# Designing a minibinder for a LysR family regulator

The target is a LysR family transcriptional regulator from Pseudomonadota, possibly just one domain of it: MDLKRLKYFCAVVEHGSISKAAQALHISQPPLSKRLQELEEEVGAPLFLRQSGKIEPTPTGFFLYNHAVEVLKNIQNIERETQLFAGRPERSKSG

The starting minibinder has 91 residues: PPEVRTAEDVERLAEERMERFDREAERIRAEAARAGRSGAAAAEALDRLAHAVLLEVWRAYRPVARREGNFDPRAFRRRVIRPYFERYRRR

Backbone model:
């Protein structure tokens, strides 16, 4: 399970549509659909209900989304905190 | 039923549905205990109820998110999804 797949999954949950999620991510639908399918295979359960014309989360889908949002937020926080640490005006002595 | 037009309306719906879920879940547990039924049957009914509530709130959220062009995953998760999993805890 990697961050790109989680990001794609969260976008689909948030937009409720593969086409809208693909637009927001600036990618086409086929690679987005493939990444979702790979994620479902890795998890071992469907993440979206099998419905005509709808993309709605399963119980597993909501569970994963709850955790995935937190993981992605923590990565962003780590990046920000690392950049702030690296850019501090005065660090202790070099070396 | 109140109209759901804003993110605040979605949050209010989510709170109302969580309170309803809590009452219904207590009834399910109490009925199972009185009938001597297995905990697995009660757990399955609770899972279905929880999923139905999450779907209902999520369905209300989608039109609001599309209209505003923004989705705030932190607010939606914090106010809608996480409280359910914290109350329900992983089964």
């Amino acid at each position: 399970m990697d961050l790109k797949r989680l990001k794609y999954f969260c976008a689909v949950v948030e937009h409720g549509s593969i086409s809208k999620a693909a637009q927001a991510l600036h990618i086409s639908q086929p690679p987005l659909s493939k990444r979702l399918q790979e994620l479902e295979e890795e998890v071992g359960a469907p993440l979206f209900l099998r419905q005509s014309g709808k993309i709605e989360p399963t119980p597993t889908g909501f569970f994963l989304y709850n955790h995935a949002v937190e993981v992605l937020k923590n990565i962003q926080n780590i990046e920000r905190e690392t950049q702030l640490f690296a850019g501090r005006p005065e660090r202790s002595k070099s070396g | 039923p109140p109209e759901v037009r804003t993110a605040e309306d979605v949050e209010r719906l989510a709170e109302e549905r969580m309170e309803r879920f809590d009452r219904e879940a207590e009834r399910i547990r109490a009925e199972a205990a009185r009938a001597g039924r297995s905990g697995a049957a009660a757990a399955e009914a609770l899972d279905r109820l929880a999923h139905a509530v999450l779907l209902e709130v999520w369905r209300a959220y989608r039109p609001v998110a599309r209209r505003e062009g923004n989705f705030d995953p932190r607010a939606f998760r914090r106010r809608v999804i996480r409280p359910y999993f914290e109350r329900y805890r992983r089964r």

The target's site combines a helical face running from P59 to K73, an adjoining loop carrying L49 and E56, and a helix end at V13 to G16. The binder meets it with helices 2 and 3. All structures and binding effects here come from computation, not measurement.

Changes are always in the binder. Each mutant is compared with the parent, the best design so far, and its changes are discarded unless it becomes the new parent.

## Helix 2 and the target's loops

Think of R59→T/R62→V as a predicted downgrade to binding. In the parent, binder R59 forms a salt bridge with target E56, while binder R62 lies against target G16 and hydrogen-bonds to its backbone. Neither replacement keeps a steady contact, probably because these short, branched side chains lack arginine's reach and charge.

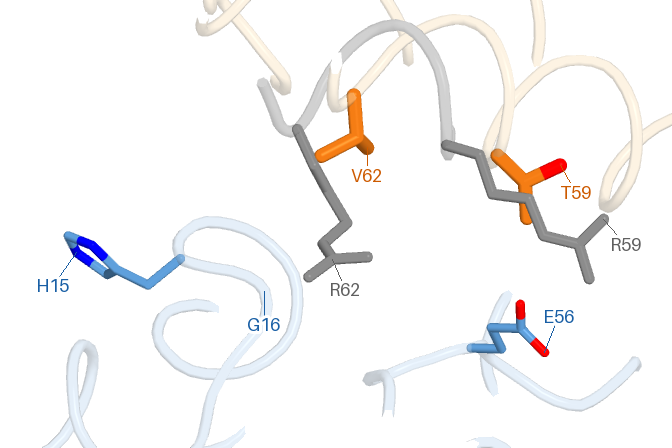
R59→T/R62→V near target H15, G16 and E56, with old side chains gray, new ones orange and target residues blue. Throughout, dashed lines are the polar contacts of just the one model drawn; only those that persist from model to model count as bonds in the text.

In our computational screen, L54→N/L55→M is predicted to weaken binding. Both binder leucines rest against target F62, and L55 also reaches target L49 and E56. The mutant has no reliable bound arrangement, so its contacts are unknown. Polar asparagine is plausibly a poor partner for the ring, and flexible methionine may fit less snugly than leucine.

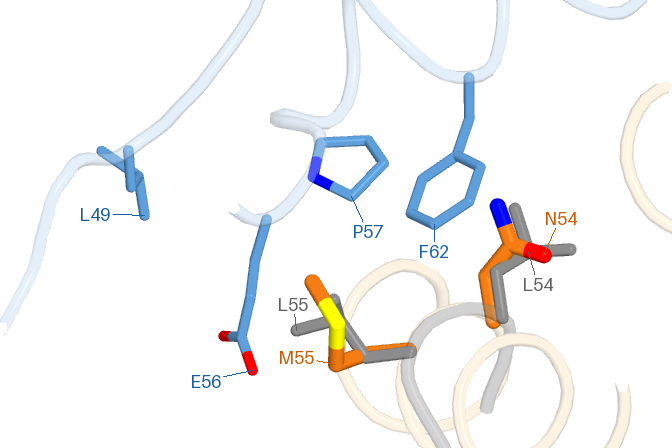
L54→N/L55→M beside target L49, E56, P57 and F62.

If W58→H/R59→N/R77→N/F85→S is made, binding is likely to be poorer. Binder W58 spans target G16, E56, P57 and F62 and hydrogen-bonds to the backbone of target V13. Binder F85 covers target F62, F63 and N66. Shrinking both rings presumably sacrifices much buried surface, while the arginines' salt bridges to target E56 and E70 are also forfeited. No convincing complex emerges.

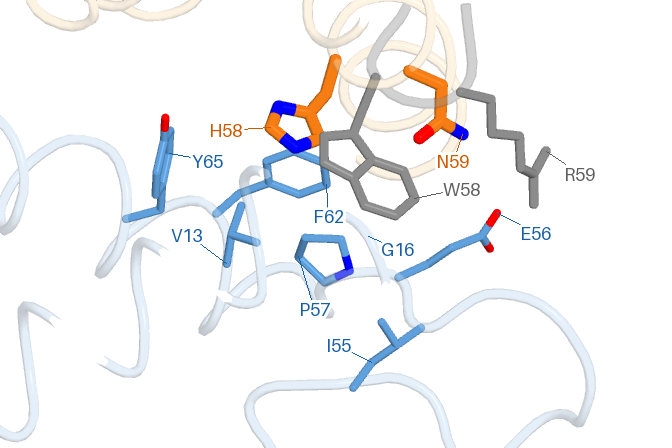
W58→H/R59→N with target V13, G16, E56, P57, F62 and Y65.

## Both helices across the site

R59→N/P73→V leaves the binder's predicted hold looser than the parent's. Binder N59 still reaches target E56, but a hydrogen bond replaces the salt bridge. Binder P73 touched target E14, whereas valine leans on target Y65 and V69. Binder W58 and R62 lose their packing against target G16, and binder R74 approaches the like-charged target K73. The new nonpolar contacts apparently cannot cover these costs.

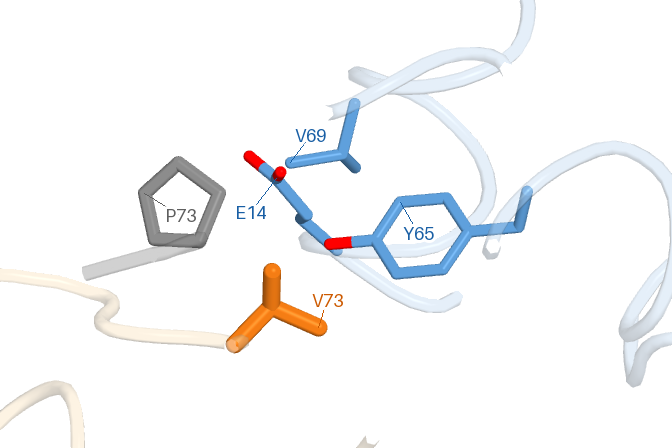
P73→V among target E14, Y65 and V69.

Think of H51→I/P73→W as a major downgrade to predicted binding. Binder H51 nestles among target L49, T58, P59 and F62 and hydrogen-bonds to the backbone of target P57, which an isoleucine side chain cannot do. Tryptophan may also be too bulky where proline met target E14. The mutant cannot be placed with confidence, and either change could be responsible.

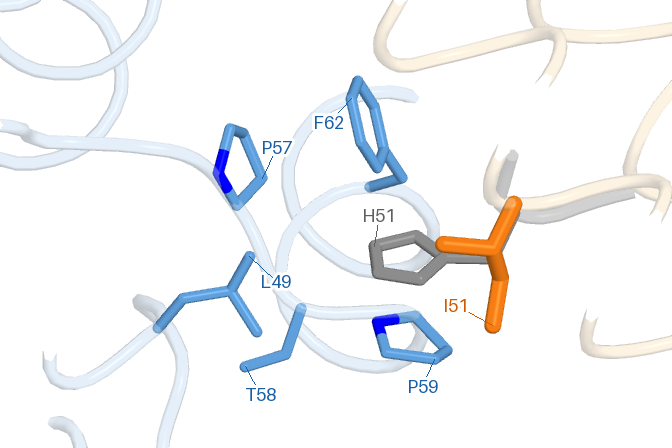
H51→I surrounded by target L49, P57, T58, P59 and F62.

Our screen predicts that P1→M/R77→A leaves binding about unchanged. Binder position 1 has no steady contact either way. Binder R77 hydrogen-bonds to target N66, touches target V69 and pairs with target E70, while alanine merely rests on N66. Binder R62 and R66 gain contacts with target E14 and H15, perhaps compensating, although binder R74 again nears target K73. A well-connected residue can thus be dispensable.

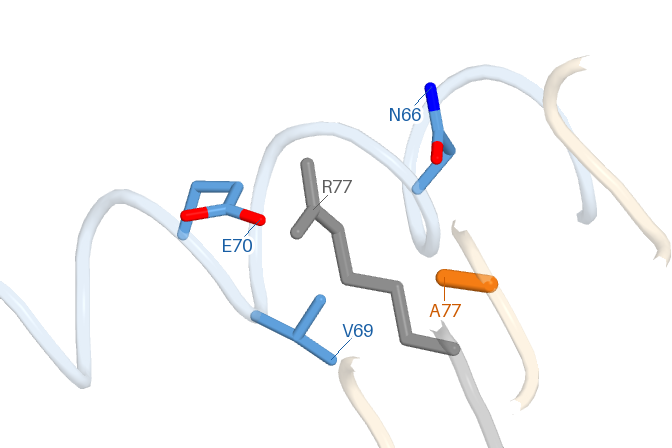
R77→A facing target N66, V69 and E70.

If L55→S/R77→I is made, expect poorer binding. No dependable pose is found. Serine is small and polar where binder L55 lay against target L49, E56 and F62. Since alanine was tolerated at binder position 77, losing the leucine is the natural suspect, though branched isoleucine might also crowd target N66.

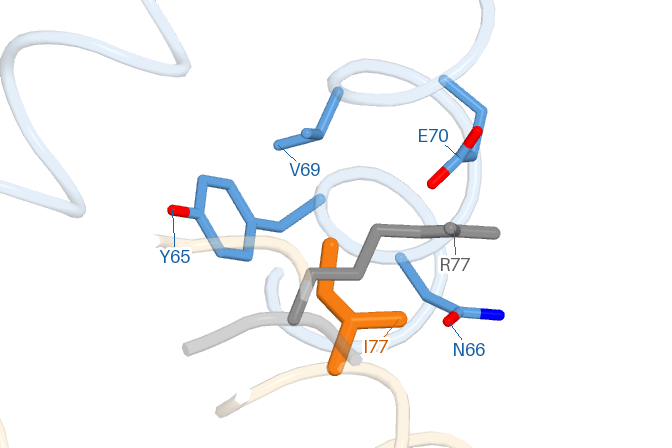
R77→I near target Y65, N66, V69 and E70.

R62→D/R74→L/I81→E/F85→L leaves the predicted hold much looser, with no credible placement on the target. Aspartate cannot donate the hydrogen bond that binder R62 gave target G16. Glutamate puts a charge where binder I81 sat against target Y65 and N66, and leucine offers target F62 and F63 less surface than binder F85 did. Binder R74 had no steady contact to lose. Burying the new charge may be especially costly.

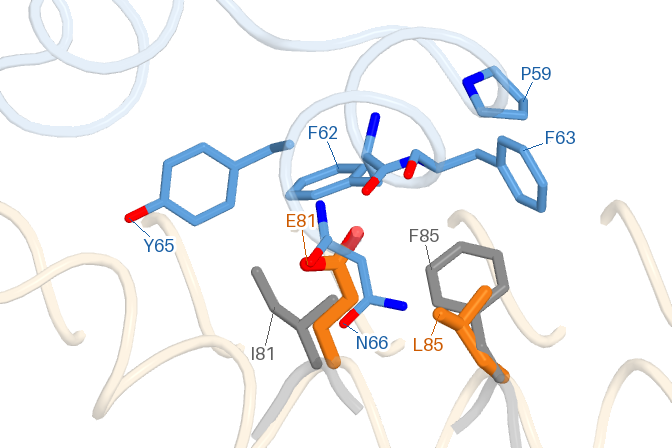
I81→E/F85→L, laid onto the parent's pose, with target F62, F63, Y65 and N66.

Think of L55→V/R62→K/R66→Q/F85→Y as a computed downgrade. These changes look mild, yet the bound arrangement becomes uncertain. Valine shortens the binder's reach toward target F62, lysine has fewer hydrogen-bond donors for target G16, and tyrosine brings a hydroxyl toward target F62 and F63. Binder R66 only grazed target H15. Several small mismatches may add up.

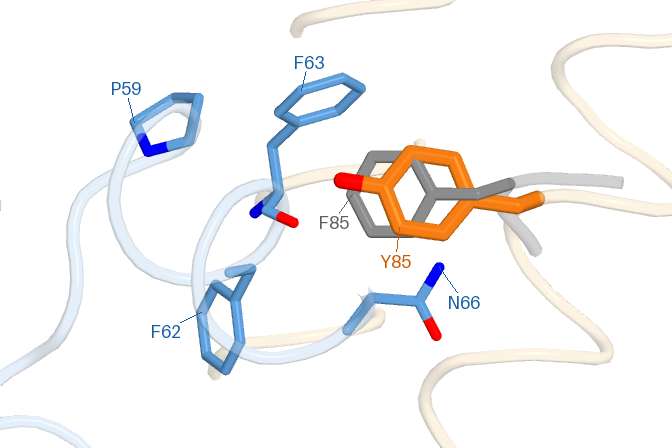
F85→Y against target P59, F62, F63 and N66.

## Helix 3 and the face around target N66

In the screen, A43→R/P73→G/R77→S/I81→L is predicted to strengthen binding, and it becomes the parent. Binder S77 gives up the salt bridge to target E70 but keeps hydrogen bonds to the side chain and backbone of target N66. Binder L81 adds target F62 to isoleucine's contacts with target Y65 and N66. Binder R82 now pairs with target E70, and binder R74 lies against target K73.

Binder G73 only brushes the surface, and position 43 has no steady contact before or after. Smaller residues may let helix 3 seat better, but no single change can take the credit.

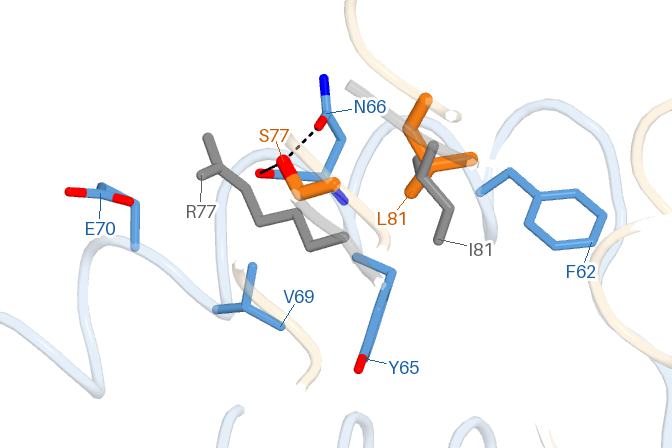
R77→S/I81→L along target F62, Y65, N66, V69 and E70.

If L81→G/R82→N is made in this parent, binding is likely to suffer. Leucine's packing on target F62, Y65 and N66 goes, as does arginine's salt bridge with target E70, and both replacements merely skim target N66. Binder W58 shifts toward target Y65, losing its contacts with target V13, G16 and E56. Binder F76 reaches target F62 and binder R78 takes over target E70, apparently without making up the loss.

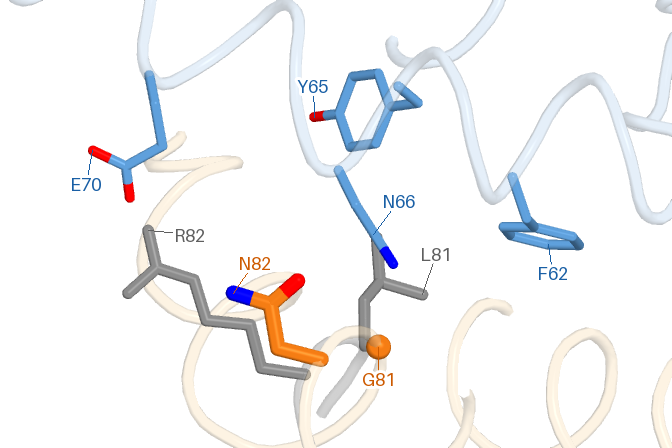
L81→G/R82→N opposite target F62, Y65, N66 and E70.

H51→E/L54→V/F71→L/F76→L leaves the modelled hold far looser, and no trustworthy complex is found. Glutamate brings a charge into histidine's largely nonpolar niche beside target P59 and F62. The other changes trim binder side chains that cover target rings: L54 on F62, and F71 and F76 on Y65. Mismatched polarity and thinner packing could both contribute.

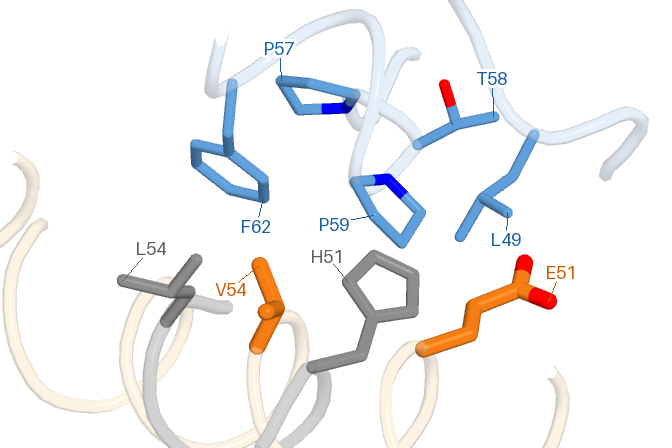
H51→E/L54→V beside target L49, P57, T58, P59 and F62.

Think of L55→Y/S77→D as a steep downgrade in predicted binding. The mutant has no well-defined position on the target. Tyrosine may overfill the space binder L55 occupies by target E56 and F62. Aspartate lacks the hydroxyl with which binder S77 can donate a hydrogen bond to target N66, and it may be repelled by target E70.

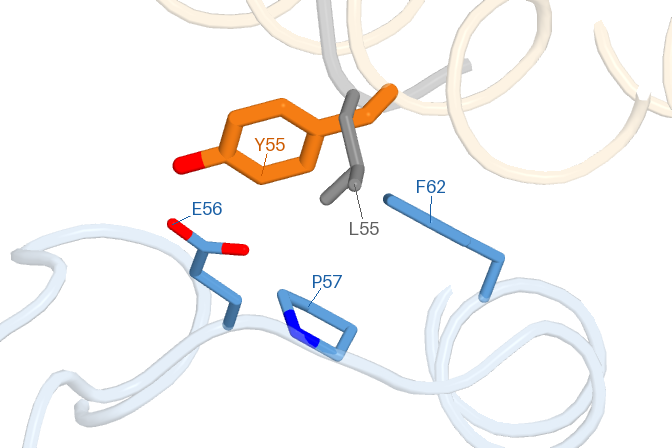
L55→Y next to target E56, P57 and F62.

Our screen predicts weaker binding for F71→I/L81→A. Binder I71 keeps phenylalanine's contact with target E14 but loses target Y65, and of leucine's partners binder A81 keeps only target N66. Binder F76 gains target F62, but binder W58 lets go of target V13 and G16, and the salt bridge from binder R82 to target E70 disappears. In this parent, the smaller side chains seem to unsettle their neighbours.

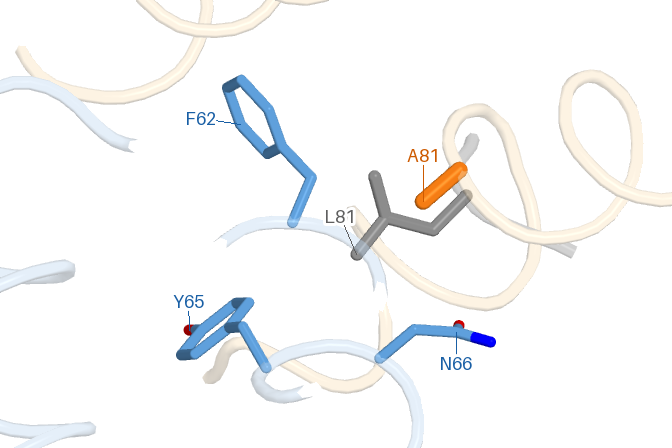
L81→A facing target F62, Y65 and N66.

## Target E70 and the rim of the interface

If R74→V/R89→A is made, binding is expected to be better, and this mutant becomes the parent. Binder R74 paired with target E70 but also lay against target V69 and the positive K73. Valine keeps the K73 contact without the like charge, while binder R78 supplies a salt bridge to target E70. Relief of repulsion is a plausible gain, even though binder R66 nears target K20 and binder H51 loses target L49. Binder position 89 has no steady contact either way, though an indirect effect remains possible.

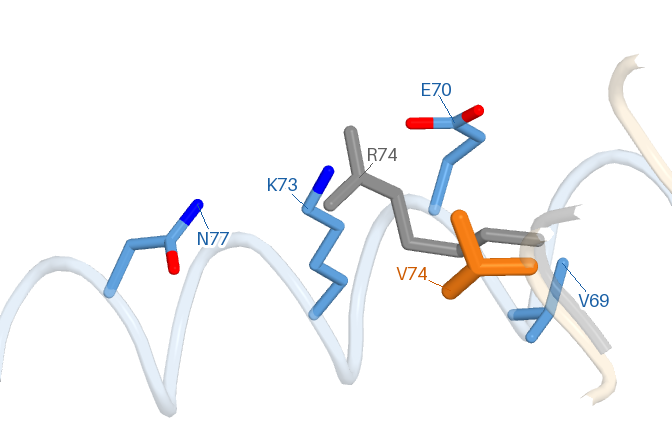
R74→V near target V69, E70 and K73.

H51→E/R62→H/R78→W/R82→W leaves the predicted hold much looser. Binder E51 retains only target P59, losing the backbone hydrogen bond to target P57 and the packing on target T58 and F62. Binder H62 trades target G16 for a hydrogen bond to the backbone of target E14. The tryptophans touch target E70, N66 and H67, but cannot replace the arginines' salt bridges to E70. Binder L55 also slips off target F62, suggesting that added bulk at the rim does not offset a disturbed centre.

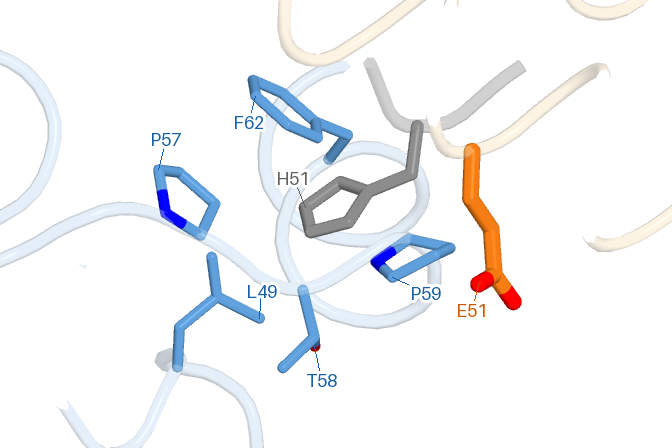
H51→E among target L49, P57, T58, P59 and F62.

Think of F71→I/A75→F/L81→G/R82→N as a predicted upgrade, and as the next parent. Binder I71 gives up target E14 and Y65, position 75 has no steady contact before or after, and G81 only skims target N66. Binder N82 exchanges the salt bridge with target E70 for a hydrogen bond to N66. Binder W58 moves from target V13, G16 and E56 toward Y65, binder H51 regains target L49, and binder R59 nears the like-charged target K54.

The contacts do not fully explain the gain. Three of these changes appeared in mutants predicted to bind less well, so their effect seems to depend on context, here the added F75, the inherited V74 and A89, or the combination itself.

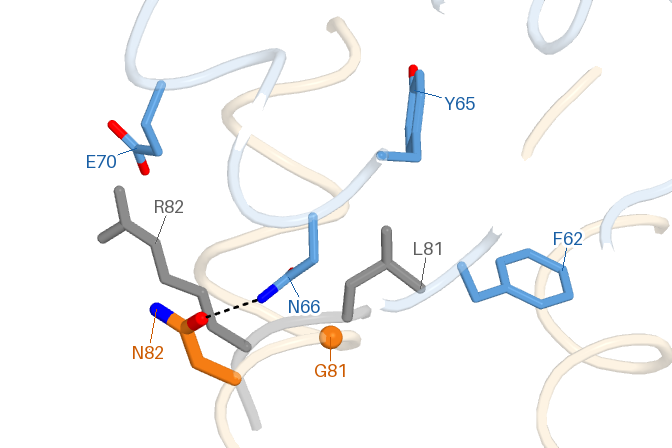
L81→G/R82→N beside target F62, Y65, N66 and E70.

In our screen, D47→A/E86→R is predicted to strengthen binding, and both changes are kept. Neither binder position has a steady target contact before or after, and the only addition is binder L55 touching target L49. The contacts offer little explanation. Alanine may stabilize helix 2, or the more positive overall charge may help.

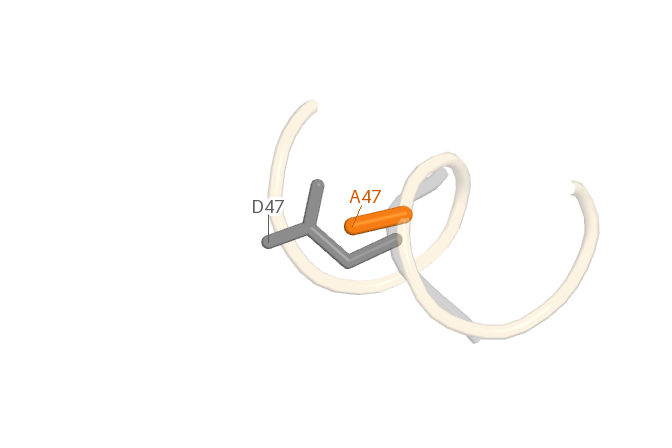
D47→A, with no target residue close enough to be drawn.

## What the target wants from a binder

That last mutant is the best design overall, with a confidently modelled interface and far better predicted binding than the start: PPEVRTAEDVERLAEERMERFDREAERIRAEAARAGRSGAAAREALARLAHAVLLEVWRAYRPVARREGNIDGVFFSRRVGNPYFRRYARR

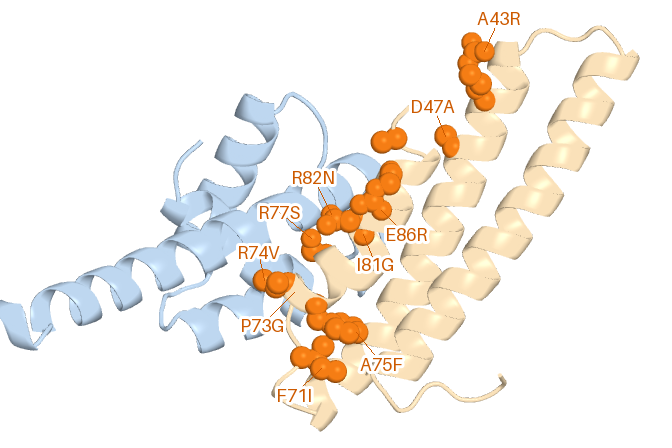
The final complex, with the target pale blue, the binder pale orange and side chains that differ from the start as orange spheres.

The predictions favor a snug cover for target F62, made by binder H51, L54, L55, W58 and F85. They favor leucines at 54 and 55, large rings at 58 and 85, and histidine at 51, which combines packing with a hydrogen bond to the backbone of target P57. Every mutant altering these positions is predicted to bind worse, though none was changed alone.

Around this centre, the predictions favor binder R59 pairing with target E56, R62 hydrogen-bonding to the target backbone at E14 and H15, and R78 pairing with target E70. Small polar residues at binder 77 and 82 suit target N66, and uncharged V74 suits target V69 and K73. Glycine at binder 81 is favored only in the later context.

The predictions argue against acidic residues at binder 51, 77 or 81, against resizing L55, and against stripping the charged partners from target E56 and E70. They also suggest retesting a change whenever its neighbours change.